# Substitutions in a nanobody designed against a bacterial RNA helicase

The target was a bacterial RNA helicase, or possibly a single domain of one.

Target sequence: MKPNDVAAWMLALIEREGCLYQDDVVDYLVKQDAEELLRENADGNLVVGTQVLTAFRKLTESDVVWVKPDRYWRFRVAEDEPGREARG

Starting nanobody sequence, numbered sequentially: QVQLVESGGGMVQPGGSLRLSCAASGFTISDYLMSWVRRAPGKGPEWVSYISRFLGKTLYADSVKGRFTISRDNAKNTLYLQMNSLKPEDTALYYCARLNLYNILQGYWGQGTQVTVSS

Predicted structure:
Amino acid sequence: MKPNDVAAWMLALIEREGCLYQDDVVDYLVKQDAEELLRENADGNLVVGTQVLTAFRKLTESDVVWVKPDRYWRFRVAEDEPGREARG
Amino acid sequence: QVQLVESGGGMVQPGGSLRLSCAASGFTISDYLMSWVRRAPGKGPEWVSYISRFLGKTLYADSVKGRFTISRDNAKNTLYLQMNSLKPEDTALYYCARLNLYNILQGYWGQGTQVTVSS
């Protein structure tokens, strides 16, 4: 399983479900024995790895935002500030 | 009944072009994440391109980027792969795939169409 495959899968889930929580991506990758696509953040928690995030950001550009307080991705709406991050 | 039928493969010299087609029936291709997958001799499957359902976003493996173009014709319910500047390493059986988001290993695949690139 390569970073591009995960990025395509993430976008498809957002398109179907409306949003995608990072914890669900992490859980899926652990269950698929794909922990090489994960990394530990500064707090020691597992998060989606840099290669996957780079592929995902390149694929989605400005169409998807990261909602930092709740740790999920969703499609951008007109009320969102510019940039890849949203407050809610 | 879900069915995917690939066509357009064949033998071509290096530098040549081919256009693969995938006729889908039993479902609407624009409702799903669609992909072209290839299996080269002695290798596992490689997902070479994706096209997303809503935004029509495309993604390519680094090995084919700039040379291959995925597209779809929703009116004909058909997926395409335009392959330019073909190389011997592009020799493979090419499949059209509809991915299963809850078990991506169990997607629907066609029978494949052979592409052979040799001088």
């Amino acid at each position: 399983m390569k970073p591009n495959d995960v990025a395509a899968w993430m976008l498809a889930l957002i398109e179907r479900e409306g949003c995608l929580y990072q914890d669900d991506v992490v859980d899926y990758l652990v269950k698929q024995d794909a922990e090489e696509l994960l990394r530990e953040n500064a707090d020691g928690n597992l998060v989606v790895g840099t290669q996957v995030l780079t592929a995902f950001r390149k694929l989605t550009e400005s169409d998807v935002v990261w909602v930092k307080p709740d740790r999920y991705w969703r499609f951008r709406v007109a009320e969102d500030e510019p940039g890849r991050e949203a407050r809610g | 009944q879900v069915q995917l039928v690939e066509s357009g493969g064949g033998m071509v010299q290096p530098g040549g072009s081919l256009r693969l087609s995938c006729a889908a029936s039993g479902f609407t291709i624009s409702d799903y994440l669609m992909s072209w997958v290839r299996r080269a001799p002695g290798k596992g499957p490689e997902w070479v391109s994706y096209i997303s359902r809503f935004l029509g976003k495309t993604l390519y493996a680094d090995s084919v980027k700039g040379r291959f173009t995925i597209s779809r014709d929703n009116a004909k319910n058909t997926l395409y792969l335009q392959m330019n500047s073909l190389k011997p390493e592009d020799t493979a059986l090419y499949y059209c795939a509809r991915l299963n988001l809850y078990n991506i290993l169990q997607g629907y695949w066609g029978q494949g169409t052979q592409v052979t690139v040799s001088s």

All structures and outcomes described here were predicted by computation, and none was checked by experiment.

## 1. K57Q

Lys57, in the binder's CDR2, lay against target Leu11 and formed a salt bridge with target Asp63. Replacing it with glutamine was predicted to diminish binding, so the starting design remained the template. The variant could not be placed reliably on the target. Glutamine is polar but uncharged, which suggests that the salt bridge mattered.

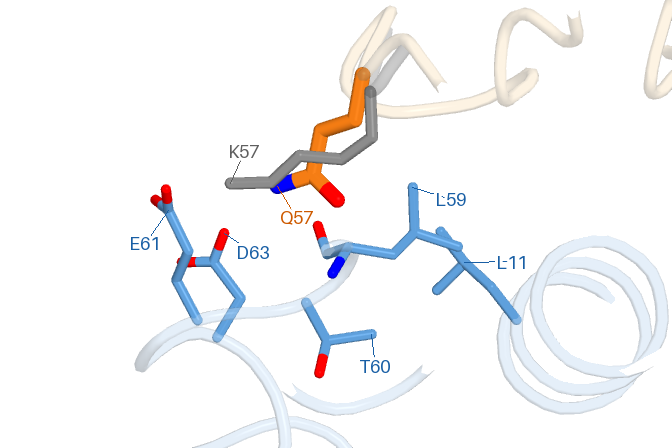
K57Q laid onto the template's pose near target Leu11, Glu61 and Asp63, with the old side chain gray, the new one orange and target residues blue. In every panel, a dashed line is a polar contact in that particular model; a bond that most other predictions lack is treated as absent in the text.

## 2. K57Y

The same lysine, with its contacts to target Leu11 and Asp63, was next changed to tyrosine. This variant ranked lower than the template and was set aside. Again no dependable binding geometry emerged. Since neither an amide nor an aromatic ring could stand in for lysine, the position probably benefited from a positive charge on a long, flexible chain.

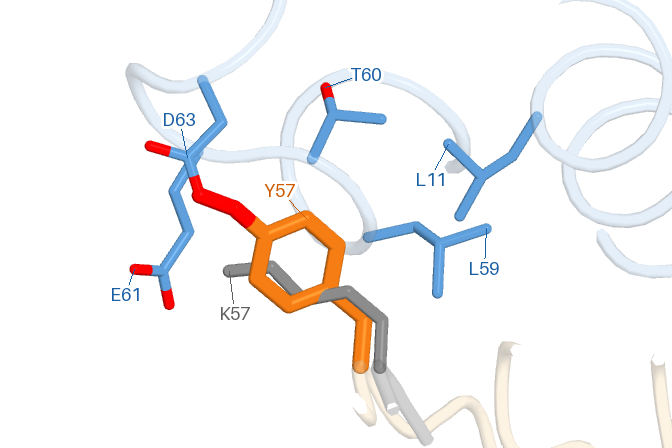
K57Y beside target Leu11, Leu59, Thr60, Glu61 and Asp63.

## 3. R53F and Y102R

Binder Arg53, in CDR2, rested on target Glu15 and shared a backbone hydrogen bond with it. Tyr102, in CDR3, lay against target Arg16 and hydrogen-bonded to both Arg16 and Glu17. Together, R53F and Y102R were predicted to improve binding, and the variant became the template.

Phe53 kept the backbone bond and covered target Ala12, Glu15 and Arg16, while Arg102 only grazed target Tyr28. Binder Asp31 also gained a backbone hydrogen bond to target Arg16. A phenyl ring plausibly suited the nonpolar surface formed by the alanine and the carbon stems of its charged neighbours, although the effects of the two substitutions could not be separated.

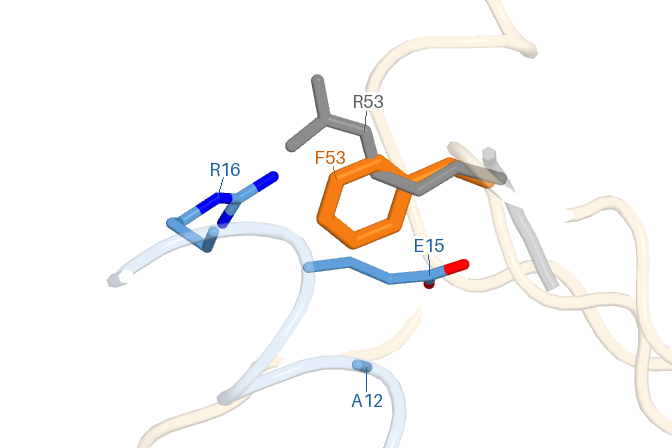
R53F with target Ala12, Glu15 and Arg16.

## 4. L59N

The binder's Leu59, in CDR2, touched target Asn4 and the target's own Leu59. Asparagine in its place was predicted to impair binding and was not retained. It still reached target Leu59 but no longer touched Asn4. Elsewhere, binder Ile104 gained contact with target Tyr28, and binder Lys65 no longer sat close to the like-charged target Lys58. These apparently favorable shifts may have been outweighed by the loss of leucine's hydrophobic packing.

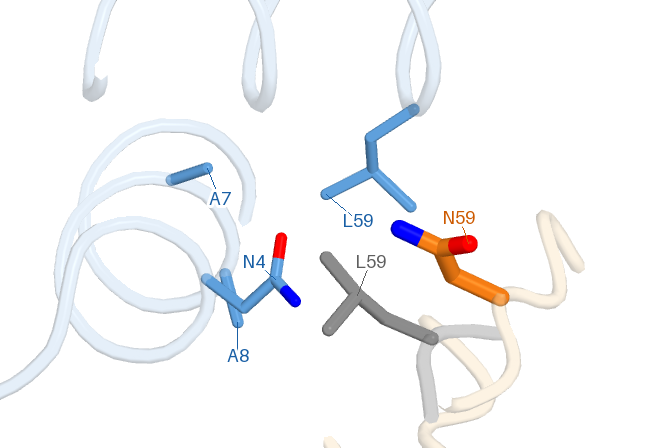
Binder substitution L59N among target Asn4, Ala7, Ala8 and Leu59.

## 5. L33F and Y50F

Phenylalanine replaced both Leu33 in CDR1, which touched target Ala12, and Tyr50 in CDR2, which lay over target Asp5 and Ala8 and hydrogen-bonded to Asp5. The variant ranked far lower, leaving the template unchanged.

Phe33 reached target Ala8, Leu11, Ala12 and Glu15, whereas Phe50, lacking the hydroxyl, kept only Ala8. Binder Phe53 lost contact with target Ala12, and framework Tyr60 lost its backbone hydrogen bond to target Asn4. Crowding at position 33, the missing bond at position 50, or both could have been responsible.

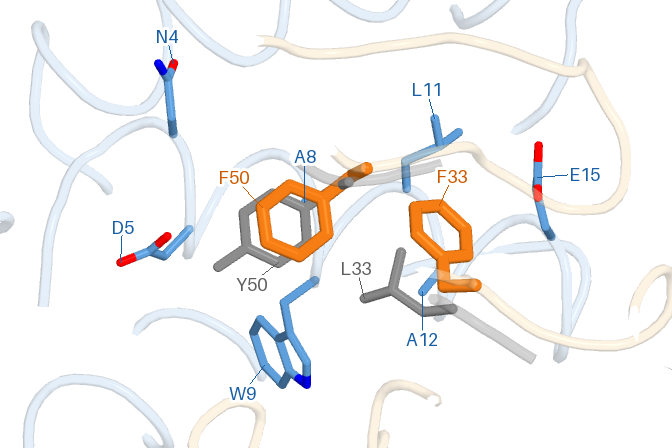
L33F and Y50F along the target helix bearing Asn4, Asp5, Ala8, Leu11, Ala12 and Glu15.

## 6. N103I

Asn103, in CDR3, made only glancing contact with target Tyr28 and Gln32. An isoleucine there was predicted to boost binding and was carried forward. Ile103 itself merely brushed Tyr28, but its neighbour Ile104 gained packing against target Met1, Val6 and Tyr28. The benefit may therefore have been indirect, with the branched side chain favoring a loop shape that seated Ile104 more fully.

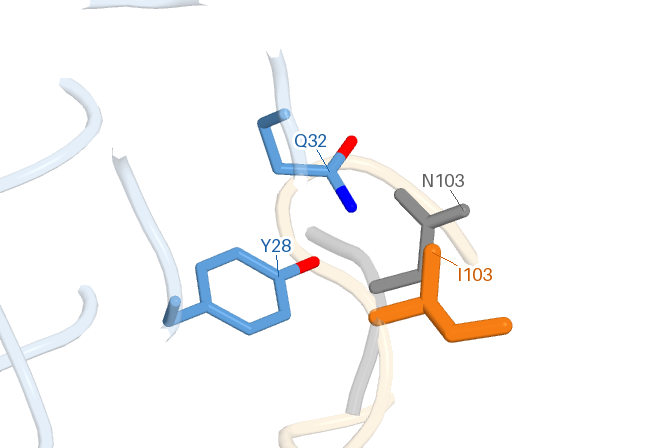
N103I near target Tyr28 and Gln32.

## 7. L55H

In CDR2, Leu55 sat against target Asp63 and Phe75 and made a backbone hydrogen bond to target Glu15. The histidine substitution was predicted to be very harmful, and leucine was kept.

His55 preserved the backbone bond and touched Glu15 and Phe75, but not Asp63. The template's salt bridge between binder Lys57 and target Glu61 disappeared, as did the contact between binder Ile104 and target Val6. A flat, polar ring probably fitted this site less well than leucine and unsettled other parts of the interface.

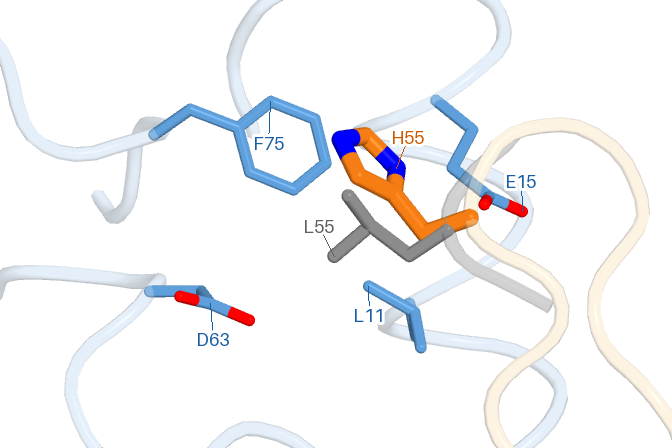
L55H with target Leu11, Glu15, Asp63 and Phe75.

## 8. G56D

Gly56, a CDR2 residue that scarcely reached target Glu15, was changed to aspartate. The substitution was predicted to be harmless but of no clear benefit, so the template stayed as it was. Asp56 was equally marginal to Glu15, and its charge presumably lay too far from the target to matter much.

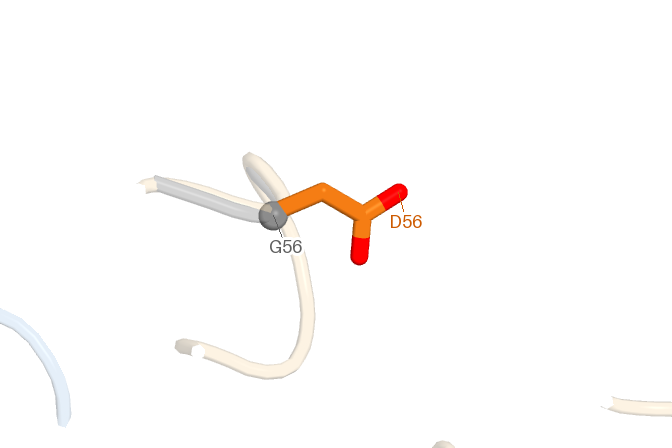
G56D, with no target residue near enough to be drawn.

## 9. Y50K

Lysine was substituted for binder Tyr50, which hydrogen-bonded to target Asp5 and covered both Asp5 and Ala8. Binding was predicted to diminish sharply, and the variant was dropped. No trustworthy complex was obtained. Although lysine could in principle pair with Asp5, the site seemed to favor tyrosine's combination of a packing ring and a precisely held hydroxyl.

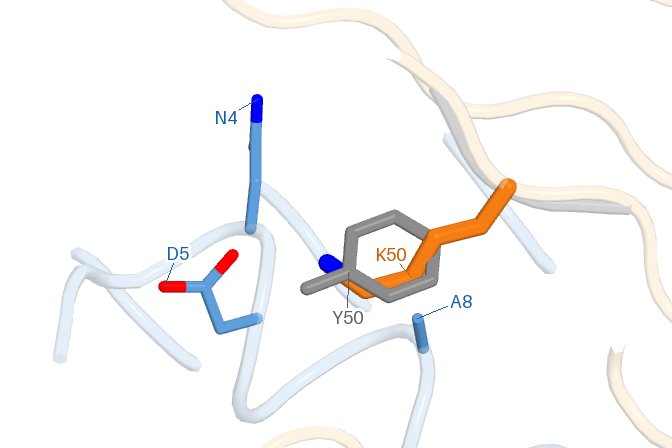
Y50K laid onto the template's pose beside target Asn4, Asp5 and Ala8.

## 10. L33Y

Binder Leu33, which rested on target Ala12, was changed to tyrosine. This variant ranked far below the template and was not kept. Its position on the target was uncertain, so no new contacts could be assigned. A likely explanation is that the space facing the helix accommodated leucine but not an aromatic ring, which would also fit the earlier variant containing L33F.

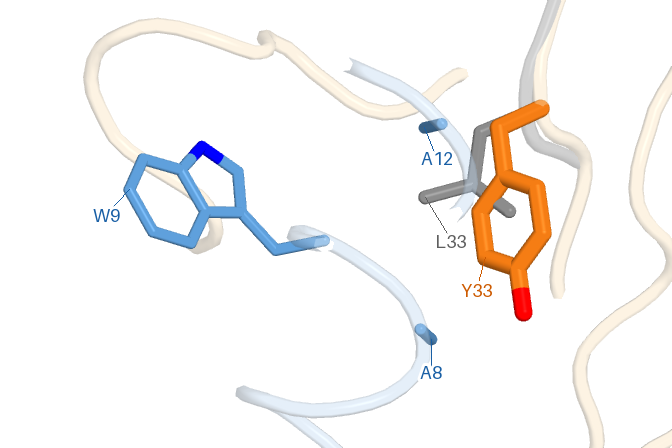
L33Y facing target Ala8, Trp9 and Ala12.

## 11. I103D and I104L

Two adjacent CDR3 residues changed together. Ile103 had little contact with target Tyr28, whereas Ile104 nestled among target Met1, Val6, Trp9 and Tyr28 and made a backbone hydrogen bond to Tyr28. The pair of substitutions was predicted to impair binding severely and was discarded.

Asp103 stayed peripheral. Leu104 kept the backbone bond but packed only against Trp9, and binder Leu105 lost contact with target Asp5. Leucine's different branching may have matched the hydrophobic patch poorly, though the aspartate could also have disturbed the loop.

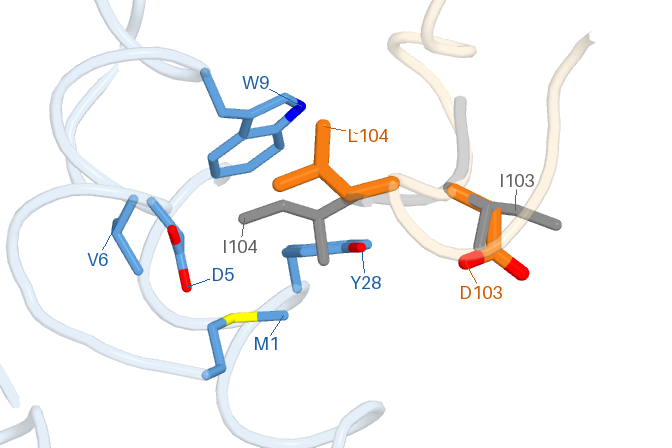
I103D and I104L near target Met1, Asp5, Val6, Trp9 and Tyr28.

## 12. L105F

Leu105, in CDR3, leaned on target Asp5. With phenylalanine there, the design ranked much lower, so the template retained leucine. The ring contacted target Met1 instead of Asp5, and binder Ile104 lost its contact with target Val6. The bulkier residue may have shifted its neighbour partly off the hydrophobic patch.

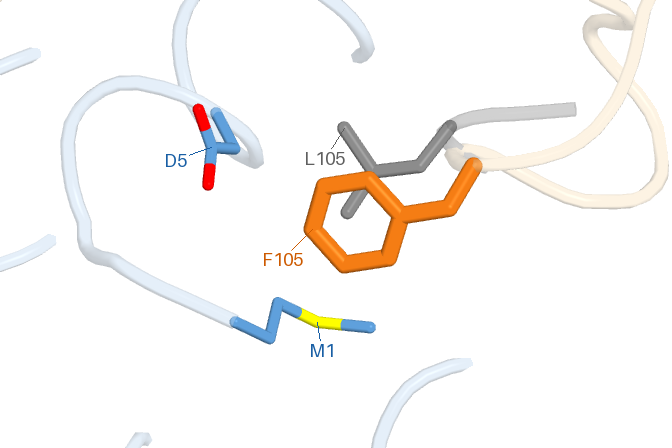
L105F with target Met1 and Asp5.

## 13. Y32W and F53N

Tyr32, in CDR1, only skimmed target Arg16, while binder Phe53 spanned target Ala12, Glu15 and Arg16 and made a backbone hydrogen bond to Glu15. Changing them to tryptophan and asparagine, respectively, was predicted to be strongly harmful, and neither was adopted. The modelled complex was too uncertain to interpret. Loss of the ring at position 53 was a plausible cause, but added bulk at position 32 could not be excluded.

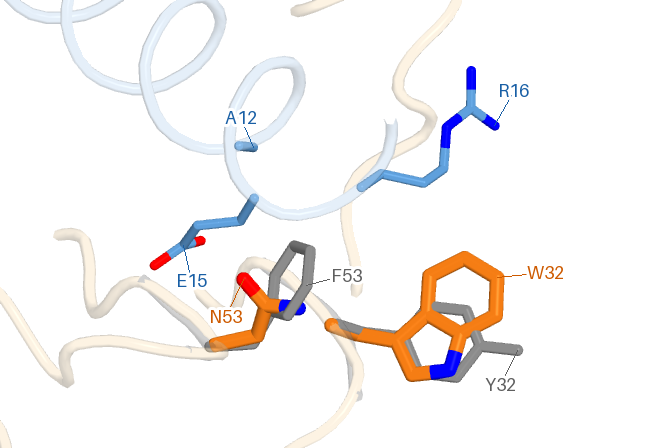
Y32W and F53N beside target Ala12, Glu15 and Arg16.

## 14. I104R

Arginine replaced binder Ile104, which contacted target Met1, Val6, Trp9 and Tyr28 and shared a backbone hydrogen bond with Tyr28. The substitution was predicted to diminish binding greatly and was not carried forward. Arg104 formed no consistent contact with the target, and binder Leu105 came away from target Asp5. A long, charged side chain was probably ill suited to this largely nonpolar surface.

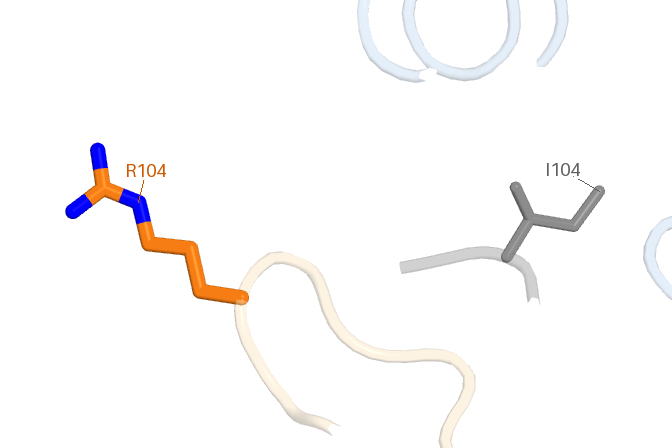
I104R, with the template laid onto the variant's pose and no target residue close enough to be drawn.

## 15. F54I

Phe54, in CDR2, made a backbone hydrogen bond to target Glu15 and lay against target Glu15 and Phe75. Isoleucine was predicted to be helpful here, and the variant became the template. Ile54 preserved both interactions with Glu15 but no longer touched Phe75. The contacts did not explain the gain, though they suggested that the aromatic ring was dispensable.

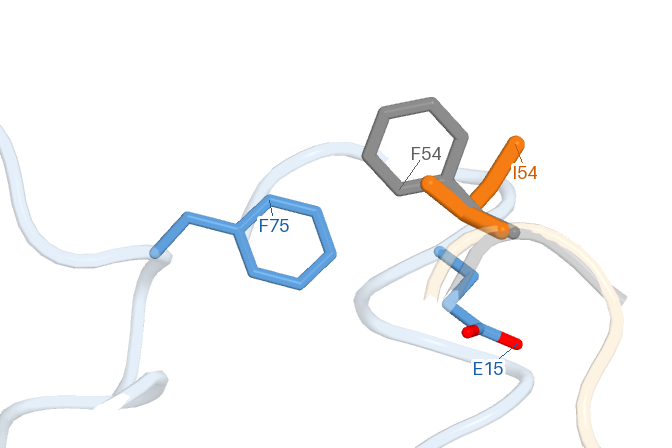
F54I with target Glu15 and Phe75.

## 16. L33F and F53H

Binder Leu33 and Phe53 both touched target Ala12, and Phe53 also engaged target Glu15 and Arg16. The variant with phenylalanine at position 33 and histidine at position 53 ranked far lower and did not replace the template. It yielded no reliable binding arrangement. Crowding at position 33 would agree with the other aromatic substitutions there, but the more polar ring at position 53 may also have contributed.

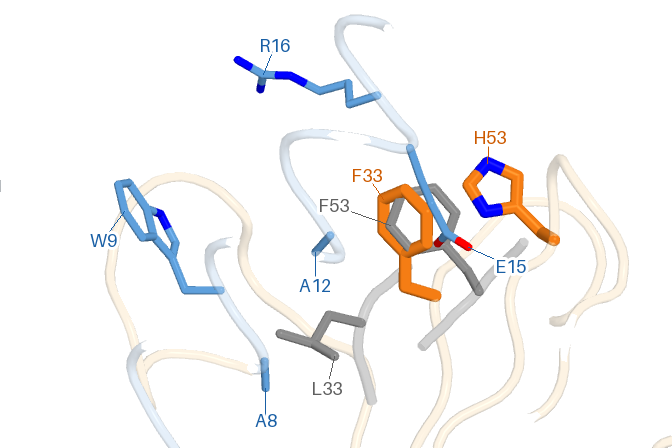
L33F and F53H near target Ala8, Trp9, Ala12, Glu15 and Arg16.

## The resulting design and the target's preferences

The best design was variant 15, which carried R53F, F54I, Y102R and N103I. It ranked far higher than the starting nanobody, and its interface was predicted with confidence.

Final sequence: QVQLVESGGGMVQPGGSLRLSCAASGFTISDYLMSWVRRAPGKGPEWVSYISFILGKTLYADSVKGRFTISRDNAKNTLYLQMNSLKPEDTALYYCARLNLRIILQGYWGQGTQVTVSS

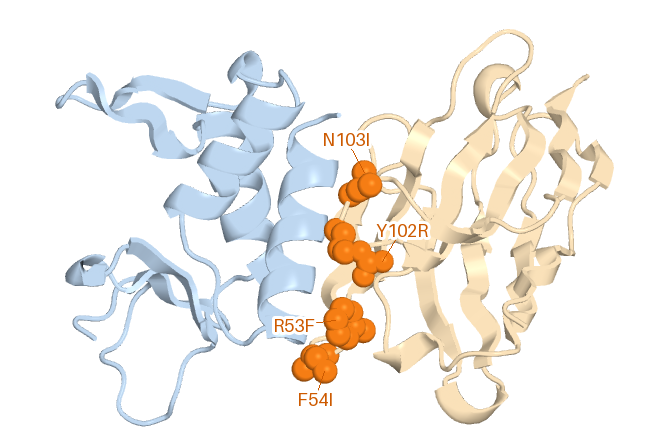
The final complex, with the target pale blue, the binder pale orange and the side chains that differ from the start as orange spheres.

The predictions favored a binder that followed the target helix from Asn4 to Arg16 and gripped the surfaces flanking it. In CDR2, this meant tyrosine at position 50 to bond with target Asp5, and hydrogen bonds to target Glu15 from Ser52 and the backbone of positions 53 to 55. The preferred side chains were hydrophobic at positions 53, 54, 55 and 59 (phenylalanine, isoleucine, leucine and leucine), although position 53 was never varied alone. Position 57 favored a positive lysine facing target Glu61 and Asp63.

In CDR1, the modest size of Leu33 appeared to suit target Ala12. In CDR3, Leu101 lay along the helix but was never varied, and Ile104 occupied the patch formed by target Met1, Val6, Trp9 and Tyr28, apparently supported by binder Ile103 and Leu105.

The predictions argued against aromatic bulk at binder positions 33 and 105, polar or charged replacements at 55, 59 and 104, and the removal of Tyr50 or Lys57. Of the positions varied alone, only the peripheral position 56 accepted a new charge without a predicted cost.